Antibody design against a TypA/BipA C-terminal domain

The target is a bacterial TypA/BipA C-terminal domain-containing protein, or possibly just one domain of it. Its binding site spans helices, strands and loops, and mixes charged side chains with hydrophobic ones.

Target sequence: MISDRTGSSNGFALQNLQKRSELFIGTGEAVYEGMVIGENSRPEDLIANPTKTKQLTNVRATGSDEAIKLTRPREMTLELAIEWIEEDELVEVTPESIRVRKRYLSEADRKIAAKKRN

Starting antibody Fv: VH: EVQLVESGGGLVQPGGSLRLSCAASGFTKRFKLMNWVRQAPGKGLEWVSYILLFGNTTYYADSVKGRFTISRDNAKNSLYLQMNSLRAEDTAVYYCARADRTSSPSGGPSSKFYWGQGTLVTVSS VL: DIVMTQSPLSLPVTPGEPASISCRSSQSLNFDDRYNLVDWYLQKPGQSPQLLIYLASNRSSGVPDRFSGSGSGTDFTLKISRVEAEDVGVYYCMQDLQSPTFGQGTRLEIK

Modelled complex:
Amino acid sequence: MISDRTGSSNGFALQNLQKRSELFIGTGEAVYEGMVIGENSRPEDLIANPTKTKQLTNVRATGSDEAIKLTRPREMTLELAIEWIEEDELVEVTPESIRVRKRYLSEADRKIAAKKRN
Amino acid sequence: EVQLVESGGGLVQPGGSLRLSCAASGFTKRFKLMNWVRQAPGKGLEWVSYILLFGNTTYYADSVKGRFTISRDNAKNSLYLQMNSLRAEDTAVYYCARADRTSSPSGGPSSKFYWGQGTLVTVSS
Amino acid sequence: DIVMTQSPLSLPVTPGEPASISCRSSQSLNFDDRYNLVDWYLQKPGQSPQLLIYLASNRSSGVPDRFSGSGSGTDFTLKISRVEAEDVGVYYCMQDLQSPTFGQGTRLEIK
Repeated sequence: MISDRTGSSNGFALQNLQKRSELFIGTGEAVYEGMVIGENSRPEDLIANPTKTKQLTNVRATGSDEAIKLTRPREMTLELAIEWIEEDELVEVTPESIRVRKRYLSEADRKIAAKKRN
Repeated sequence: EVQLVESGGGLVQPGGSLRLSCAASGFTKRFKLMNWVRQAPGKGLEWVSYILLFGNTTYYADSVKGRFTISRDNAKNSLYLQMNSLRAEDTAVYYCARADRTSSPSGGPSSKFYWGQGTLVTVSS
Repeated sequence: DIVMTQSPLSLPVTPGEPASISCRSSQSLNFDDRYNLVDWYLQKPGQSPQLLIYLASNRSSGVPDRFSGSGSGTDFTLKISRVEAEDVGVYYCMQDLQSPTFGQGTRLEIK
């Protein structure tokens, strides 16, 4: 599961994404295009928007009927991240976190790289 | 050569238990997504369960929830299905299915799906 | 659960002629305005299933280009531009927007 943009993660978006992925991020976390935000339930990389908000006309109706429930995200240790990554991915180490990203951040650059490999 | 070999099928009485295994060989890298799919004789396909790499995220079809447990041993590159409280409707060929995720820098060509030959489970008096 | 309904369930075809299989879902299979989470499988006689088409329209590795997938939302189609004898088997659509479910299958046979 790959973020399609820079922004802050949203509980509504993550609730939908976790139906088919084990998330590596929680709510209110900084994301960027090309960041790997979870392991999805398909073999292919899926590109998704972790910042997507619910339509305003439906927010209260849904919130009053069902609270947003999020599974605790996978804490990525360095060992787990190295075990998880593929050849087109990198481990990003910061003082606060360990993150996984695509080698090429933009979708356009990833498509160009895929053509050269073929 | 890549091989998936299911084992543990057989004849069992209703209410009994079986444990299915799927062993992978000939792979150069670990599979992330692993699946069980079944097919009753003369019927269509039914997705039974899947498990992700770290084993925390599992799915079960409603027909097997509470009776079946999927697990994996990453050190052995093996998949398991513990089947309890078996019923006649659980009679099927059980397939192990794995995706070989090729490097996809942009969501390009999909991984090839690999299927075992299946193991027959018969639940009968 | 999302119900996948295939049509036809039996499809006799003359070799060299085109074939078309329809799959309809009980709800939209659109994911994040980017994907339709529909795959197509072929089970040849006496064999395990094999993936033909993933994400509605992408051919799996090694699948001939006479196979194509199309559709969006709730309506999806698998087309074979020119049926060959080796195409005999049962075709399944599958969704995994949520709890994975298969269609009933379409048996393709040579007349």

All structures and binding outcomes here are computational estimates, not measurements. Numbering is sequential along each chain. Antibody residues are marked heavy or light, and unmarked residues belong to the target. Each round modifies the best design so far, the template, and is compared with it.

Round 1 tests heavy R30K + heavy F31R + heavy T102V, and the predicted verdict is a gain. In CDR-H1, heavy K30 replaces packing against E83 with hydrogen bonds to the backbone of I82, E83 and I85. Heavy R31, where phenylalanine had no stable contact, lies against W84 and forms a salt bridge with E89. Positive charge plausibly suits this acidic patch, though no change is isolated. Heavy 102 has no steady partner before or after. All three changes enter the template.

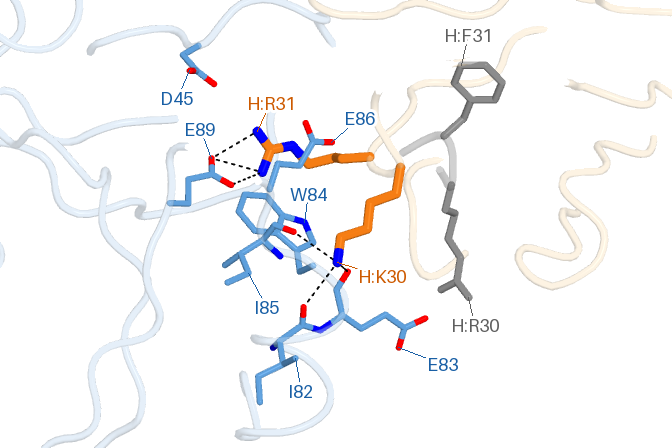
Heavy R30K + heavy F31R, with old side chains gray, new ones orange, and target residues including E83, W84, E86 and E89 blue. Each close-up shows one of several predicted models, with close polar atoms joined by dashes; the text follows the consensus of the predictions, so the two can differ.

In round 2, the binder bearing heavy N56L + light D32N is predicted to engage the target about as tightly as the template. Heavy 56 in CDR-H2 only grazes E22 and R74 either way. Light 32 in CDR-L1 stays against A48 and moves its hydrogen bond from the backbone of N49 to that of I47. This looks like an even exchange, and the template stands.

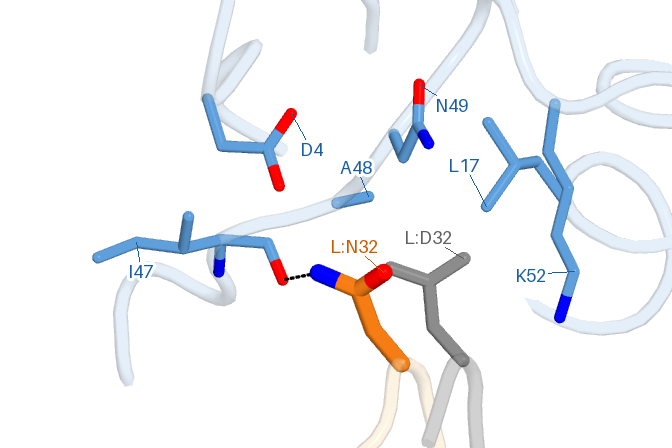
Light D32N beside target I47, A48, N49 and K52.

In round 3, heavy T57L + light D32E + light D96G seems to hurt predicted binding severely. In the template, heavy T57 hydrogen-bonds to E22, light D32 contacts A48 and N49, and light D96 pairs with R20 and R42. Leucine lacks the threonine's hydroxyl and glycine lacks the aspartate's charge, but the variant cannot be placed reliably, so the cause remains open. The changes are discarded.

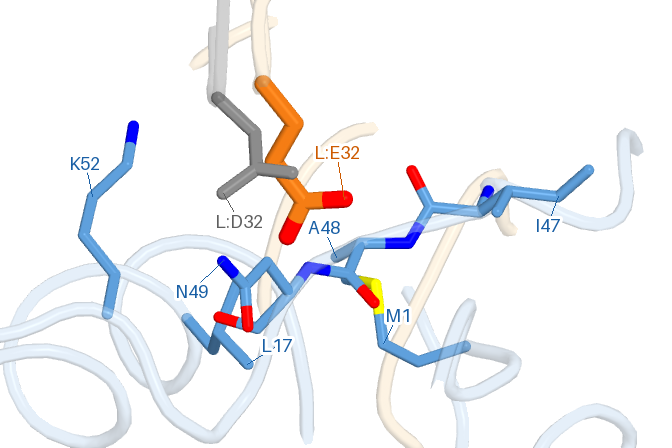
Light D32E laid onto the template's pose, near target A48, N49 and K52.

Round 4's mutant, heavy R31K + heavy Y50Q + heavy G107D, is computed to be roughly affinity-neutral. The pose shifts. Heavy K31 stays against W84 and pairs with E86 instead of E89, while heavy Q50 trades packing against S41 for a hydrogen bond to its backbone. Heavy 107 loses only glancing contacts. The new interactions apparently offset the old, and the template is unchanged.

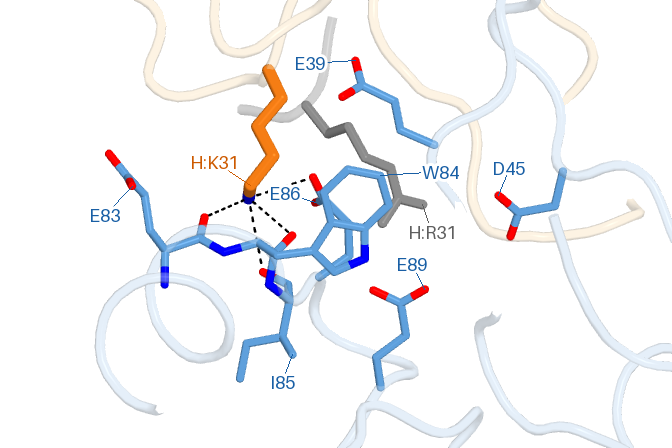
Heavy R31K among target E83, W84, E86 and E89.

Round 5 tests heavy L53I + heavy F54W + light L55Y, and the predicted verdict is a loss. Heavy I53 keeps the contacts with E39 and W84. The larger ring of heavy W54 reaches F24, E39 and M76 but leaves L80 and E83. Light Y55 hydrogen-bonds to E44, while neighboring light Y54 loses its packing there. Bulkier rings may fit less well, although the contacts offer no clear explanation. Nothing is kept.

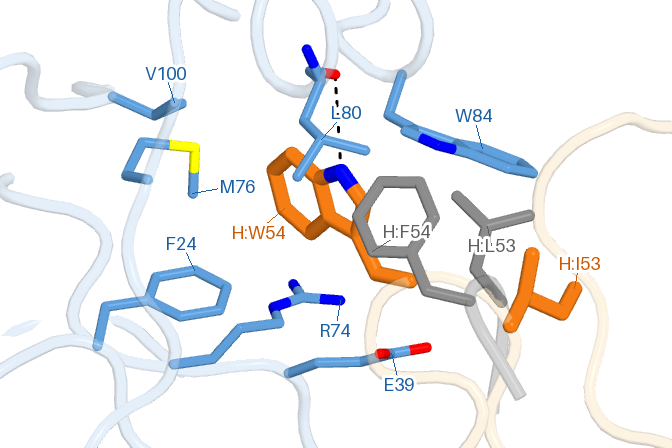
Heavy F54W + heavy L53I with target F24, E39, R74, M76, L80 and W84.

In round 6, the binder bearing heavy Y50F + heavy R101P + light L55M is expected to engage less tightly than the template, which stays. Heavy R101 in CDR-H3 forms salt bridges with D45, E86 and D88, whereas proline retains only the packing against P43. Light M55 loosens the contacts with R42, E44 and L46, and heavy F50 still rests on S41. Lost charge pairing and weaker packing may both contribute.

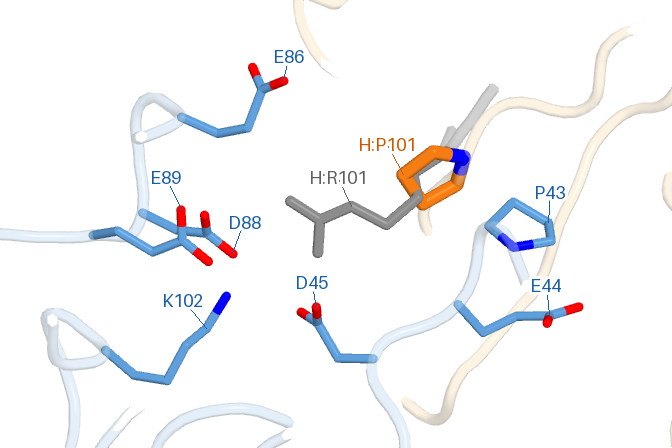
Heavy R101P near target P43, D45, E86 and D88.

In round 7, heavy K30Q + light R34L seems to hurt modelled binding. Heavy Q30 loses the lysine's hydrogen bonds to the target backbone. Light L34 still touches I47 but gives up a hydrogen bond there, along with salt bridges to D4 and E107. Both changes remove positive charge near acidic residues, so either could be responsible. Neither is retained.

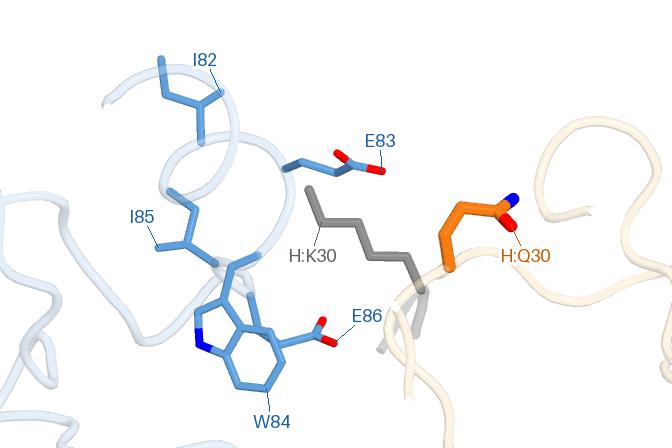
Heavy K30Q alongside target I82 through E86.

Round 8's mutant, heavy L33W + light D96G, is predicted to be about affinity-neutral. Where leucine merely rested on S41, heavy W33 hydrogen-bonds to its backbone and covers R42 and P43. Light G96 in CDR-L3 forfeits the salt bridges to R20 and R42. These effects may cancel, and light D96G evidently need not bring a loss as large as round 3's. The template remains.

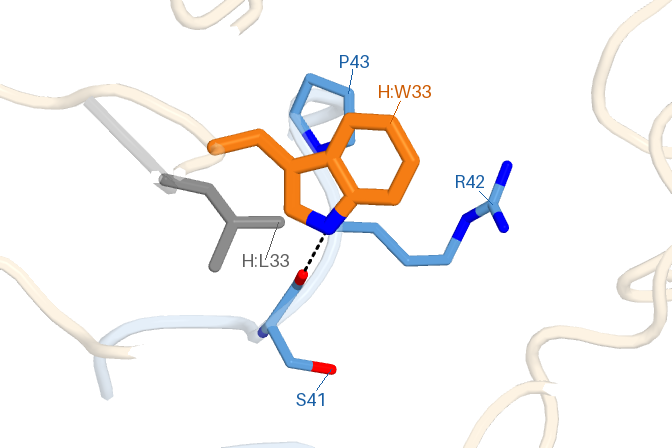
Heavy L33W beside target S41, R42 and P43.

Round 9 tests heavy A99F + heavy S104L, and the computed verdict is a loss. Heavy F99 touches P43, as alanine already does, so its bulk finds no new partner. Heavy L104 exchanges a backbone hydrogen bond to N118 for packing against A114. CDR-H3 may prefer small residues here, but the contacts do not settle this. Both changes are dropped.

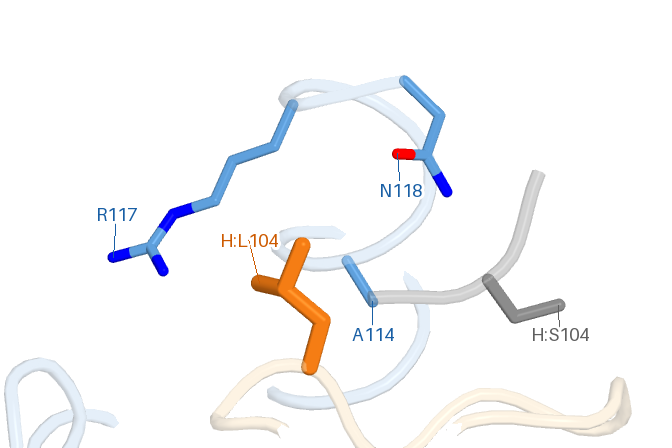
Heavy S104L near target A114, R117 and N118, with the old binder laid onto the new pose.

In round 10, the binder bearing heavy R31Y + heavy R101K + light L97W is predicted to hold about as tightly as the template. Heavy K101 preserves the salt bridges to D45, E86 and D88, suggesting that either basic residue serves. Heavy Y31 loses the arginine's contacts with W84, E86 and E89. Light W97 may compensate by settling against N16 and K19, where leucine only brushed R20. The template stands.

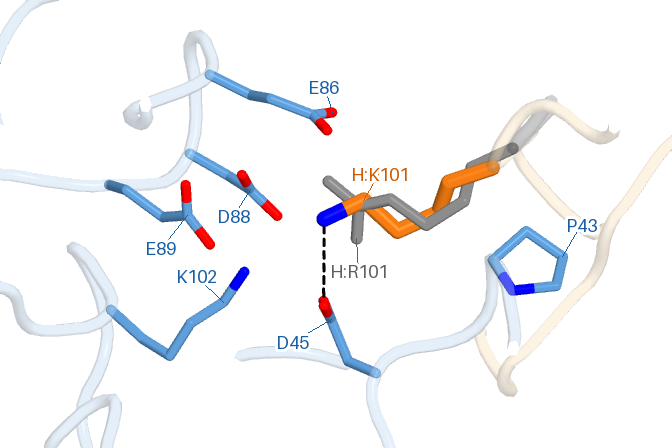
Heavy R101K with target D45, E86, D88 and K102.

In round 11, heavy N56T + light D32E seems to help predicted binding. Heavy T56 turns marginal contacts with E22 and R74 into hydrogen bonds, which round 2's leucine side chain cannot make. Light E32 keeps A48 and N49 and adds a salt bridge to K52, plausibly through glutamate's longer reach. Their contributions cannot be separated, and both join the template. Round 3's loss now points toward heavy T57L or that particular combination.

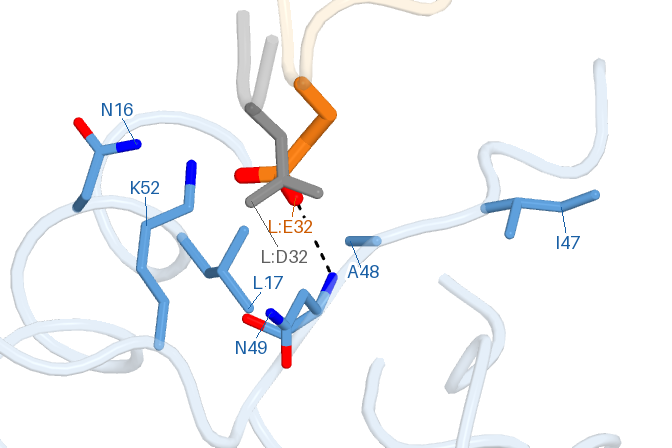
Light D32E beside target A48, N49 and K52.

Round 12's mutant, heavy L52I + heavy T56P + light D96N, is modelled as roughly affinity-neutral. Heavy I52 stays against E39, and light N96 replaces the salt bridges with a hydrogen bond to R42 while keeping its backbone bond to R20. Heavy P56 loses the bonds to E22 and R74. The contacts do not explain this tolerance, which cautions against crediting heavy T56 alone for the previous gain. The template is unchanged.

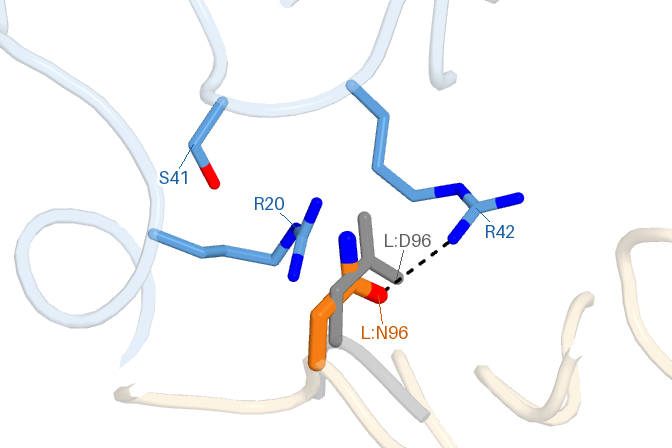
Light D96N with target R20, S41 and R42.

Round 13 tests light F31P + light R34P, and the predicted verdict is a loss. Light F31 nestles among M1, L17, R20 and L46, while light R34 touches I47 and pairs with E107. Neither proline holds a steady contact, and light E32 also lets go of A48 and N49. Proline's restricted backbone may distort CDR-L1, compounding the missing side-chain contacts. Neither change is kept.

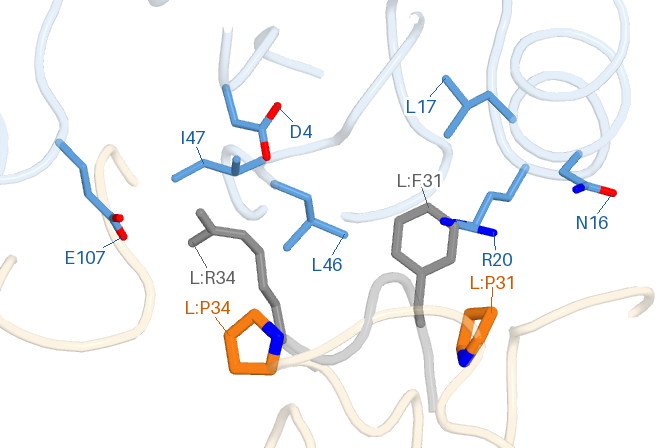
Light F31P + light R34P near target L17, R20, L46, I47 and E107.

In round 14, the binder bearing heavy K29R + heavy K32M + light L37W is expected to engage less tightly than the template. Heavy R29 turns a faint contact with E86 into a salt bridge, but heavy R101 loses its own there. Light W37 extends beyond R20 to R42 and L46, while light F31 loses L46. Heavy 32 has no steady contact either way. The newcomers may be displacing established partners, and they are discarded.

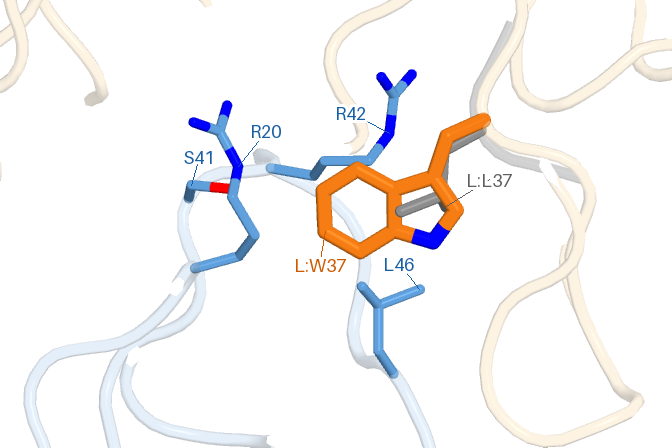
Light L37W among target R20, S41, R42 and L46.

The best design overall is the round 11 template, carrying heavy R30K + heavy F31R + heavy N56T + heavy T102V + light D32E. It is predicted to bind better than the starting antibody, with a confidently modelled interface.

Final sequence: VH: EVQLVESGGGLVQPGGSLRLSCAASGFTKKRKLMNWVRQAPGKGLEWVSYILLFGTTTYYADSVKGRFTISRDNAKNSLYLQMNSLRAEDTAVYYCARADRVSSPSGGPSSKFYWGQGTLVTVSS VL: DIVMTQSPLSLPVTPGEPASISCRSSQSLNFEDRYNLVDWYLQKPGQSPQLLIYLASNRSSGVPDRFSGSGSGTDFTLKISRVEAEDVGVYYCMQDLQSPTFGQGTRLEIK

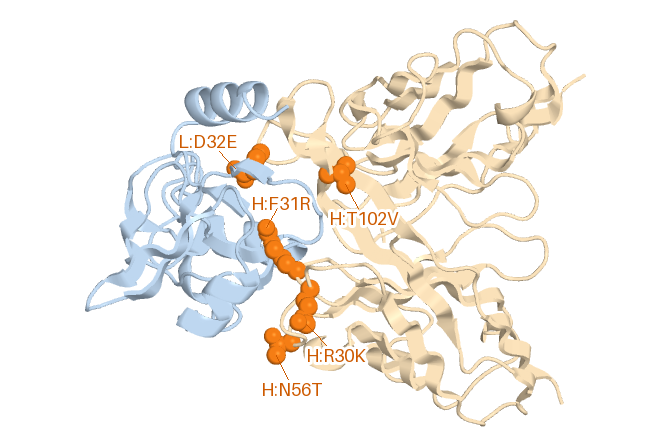
The whole final complex, target pale blue and binder pale orange, with side chains that differ from the start as orange spheres.

Against this target, the predictions favor matching charge patch by patch. Basic residues at heavy 31 and 101 face the cluster of D45, E86, D88 and E89, and light R34 faces E107. Acidic light E32, light D39 and light D96 meet the basic K52, R42 and R20. Heavy 31 and light 96 can nevertheless lose their charge in some combinations. Small hydroxyl-bearing residues at heavy 56 and 57 suit E22, with heavy 56 apparently tolerant of alternatives.

For packing, the predictions favor keeping heavy L53 and heavy F54 around W84, aromatic light F31 and light Y35 around L46, leucines at light 37 and 55, and small heavy A99 against P43. They disfavor combinations that put proline at heavy 101 or light 31 and 34, neutralize heavy 30 and light 34 together, remove the polar groups of heavy 57 and light 96 together, or add bulk where another binder residue already covers the target.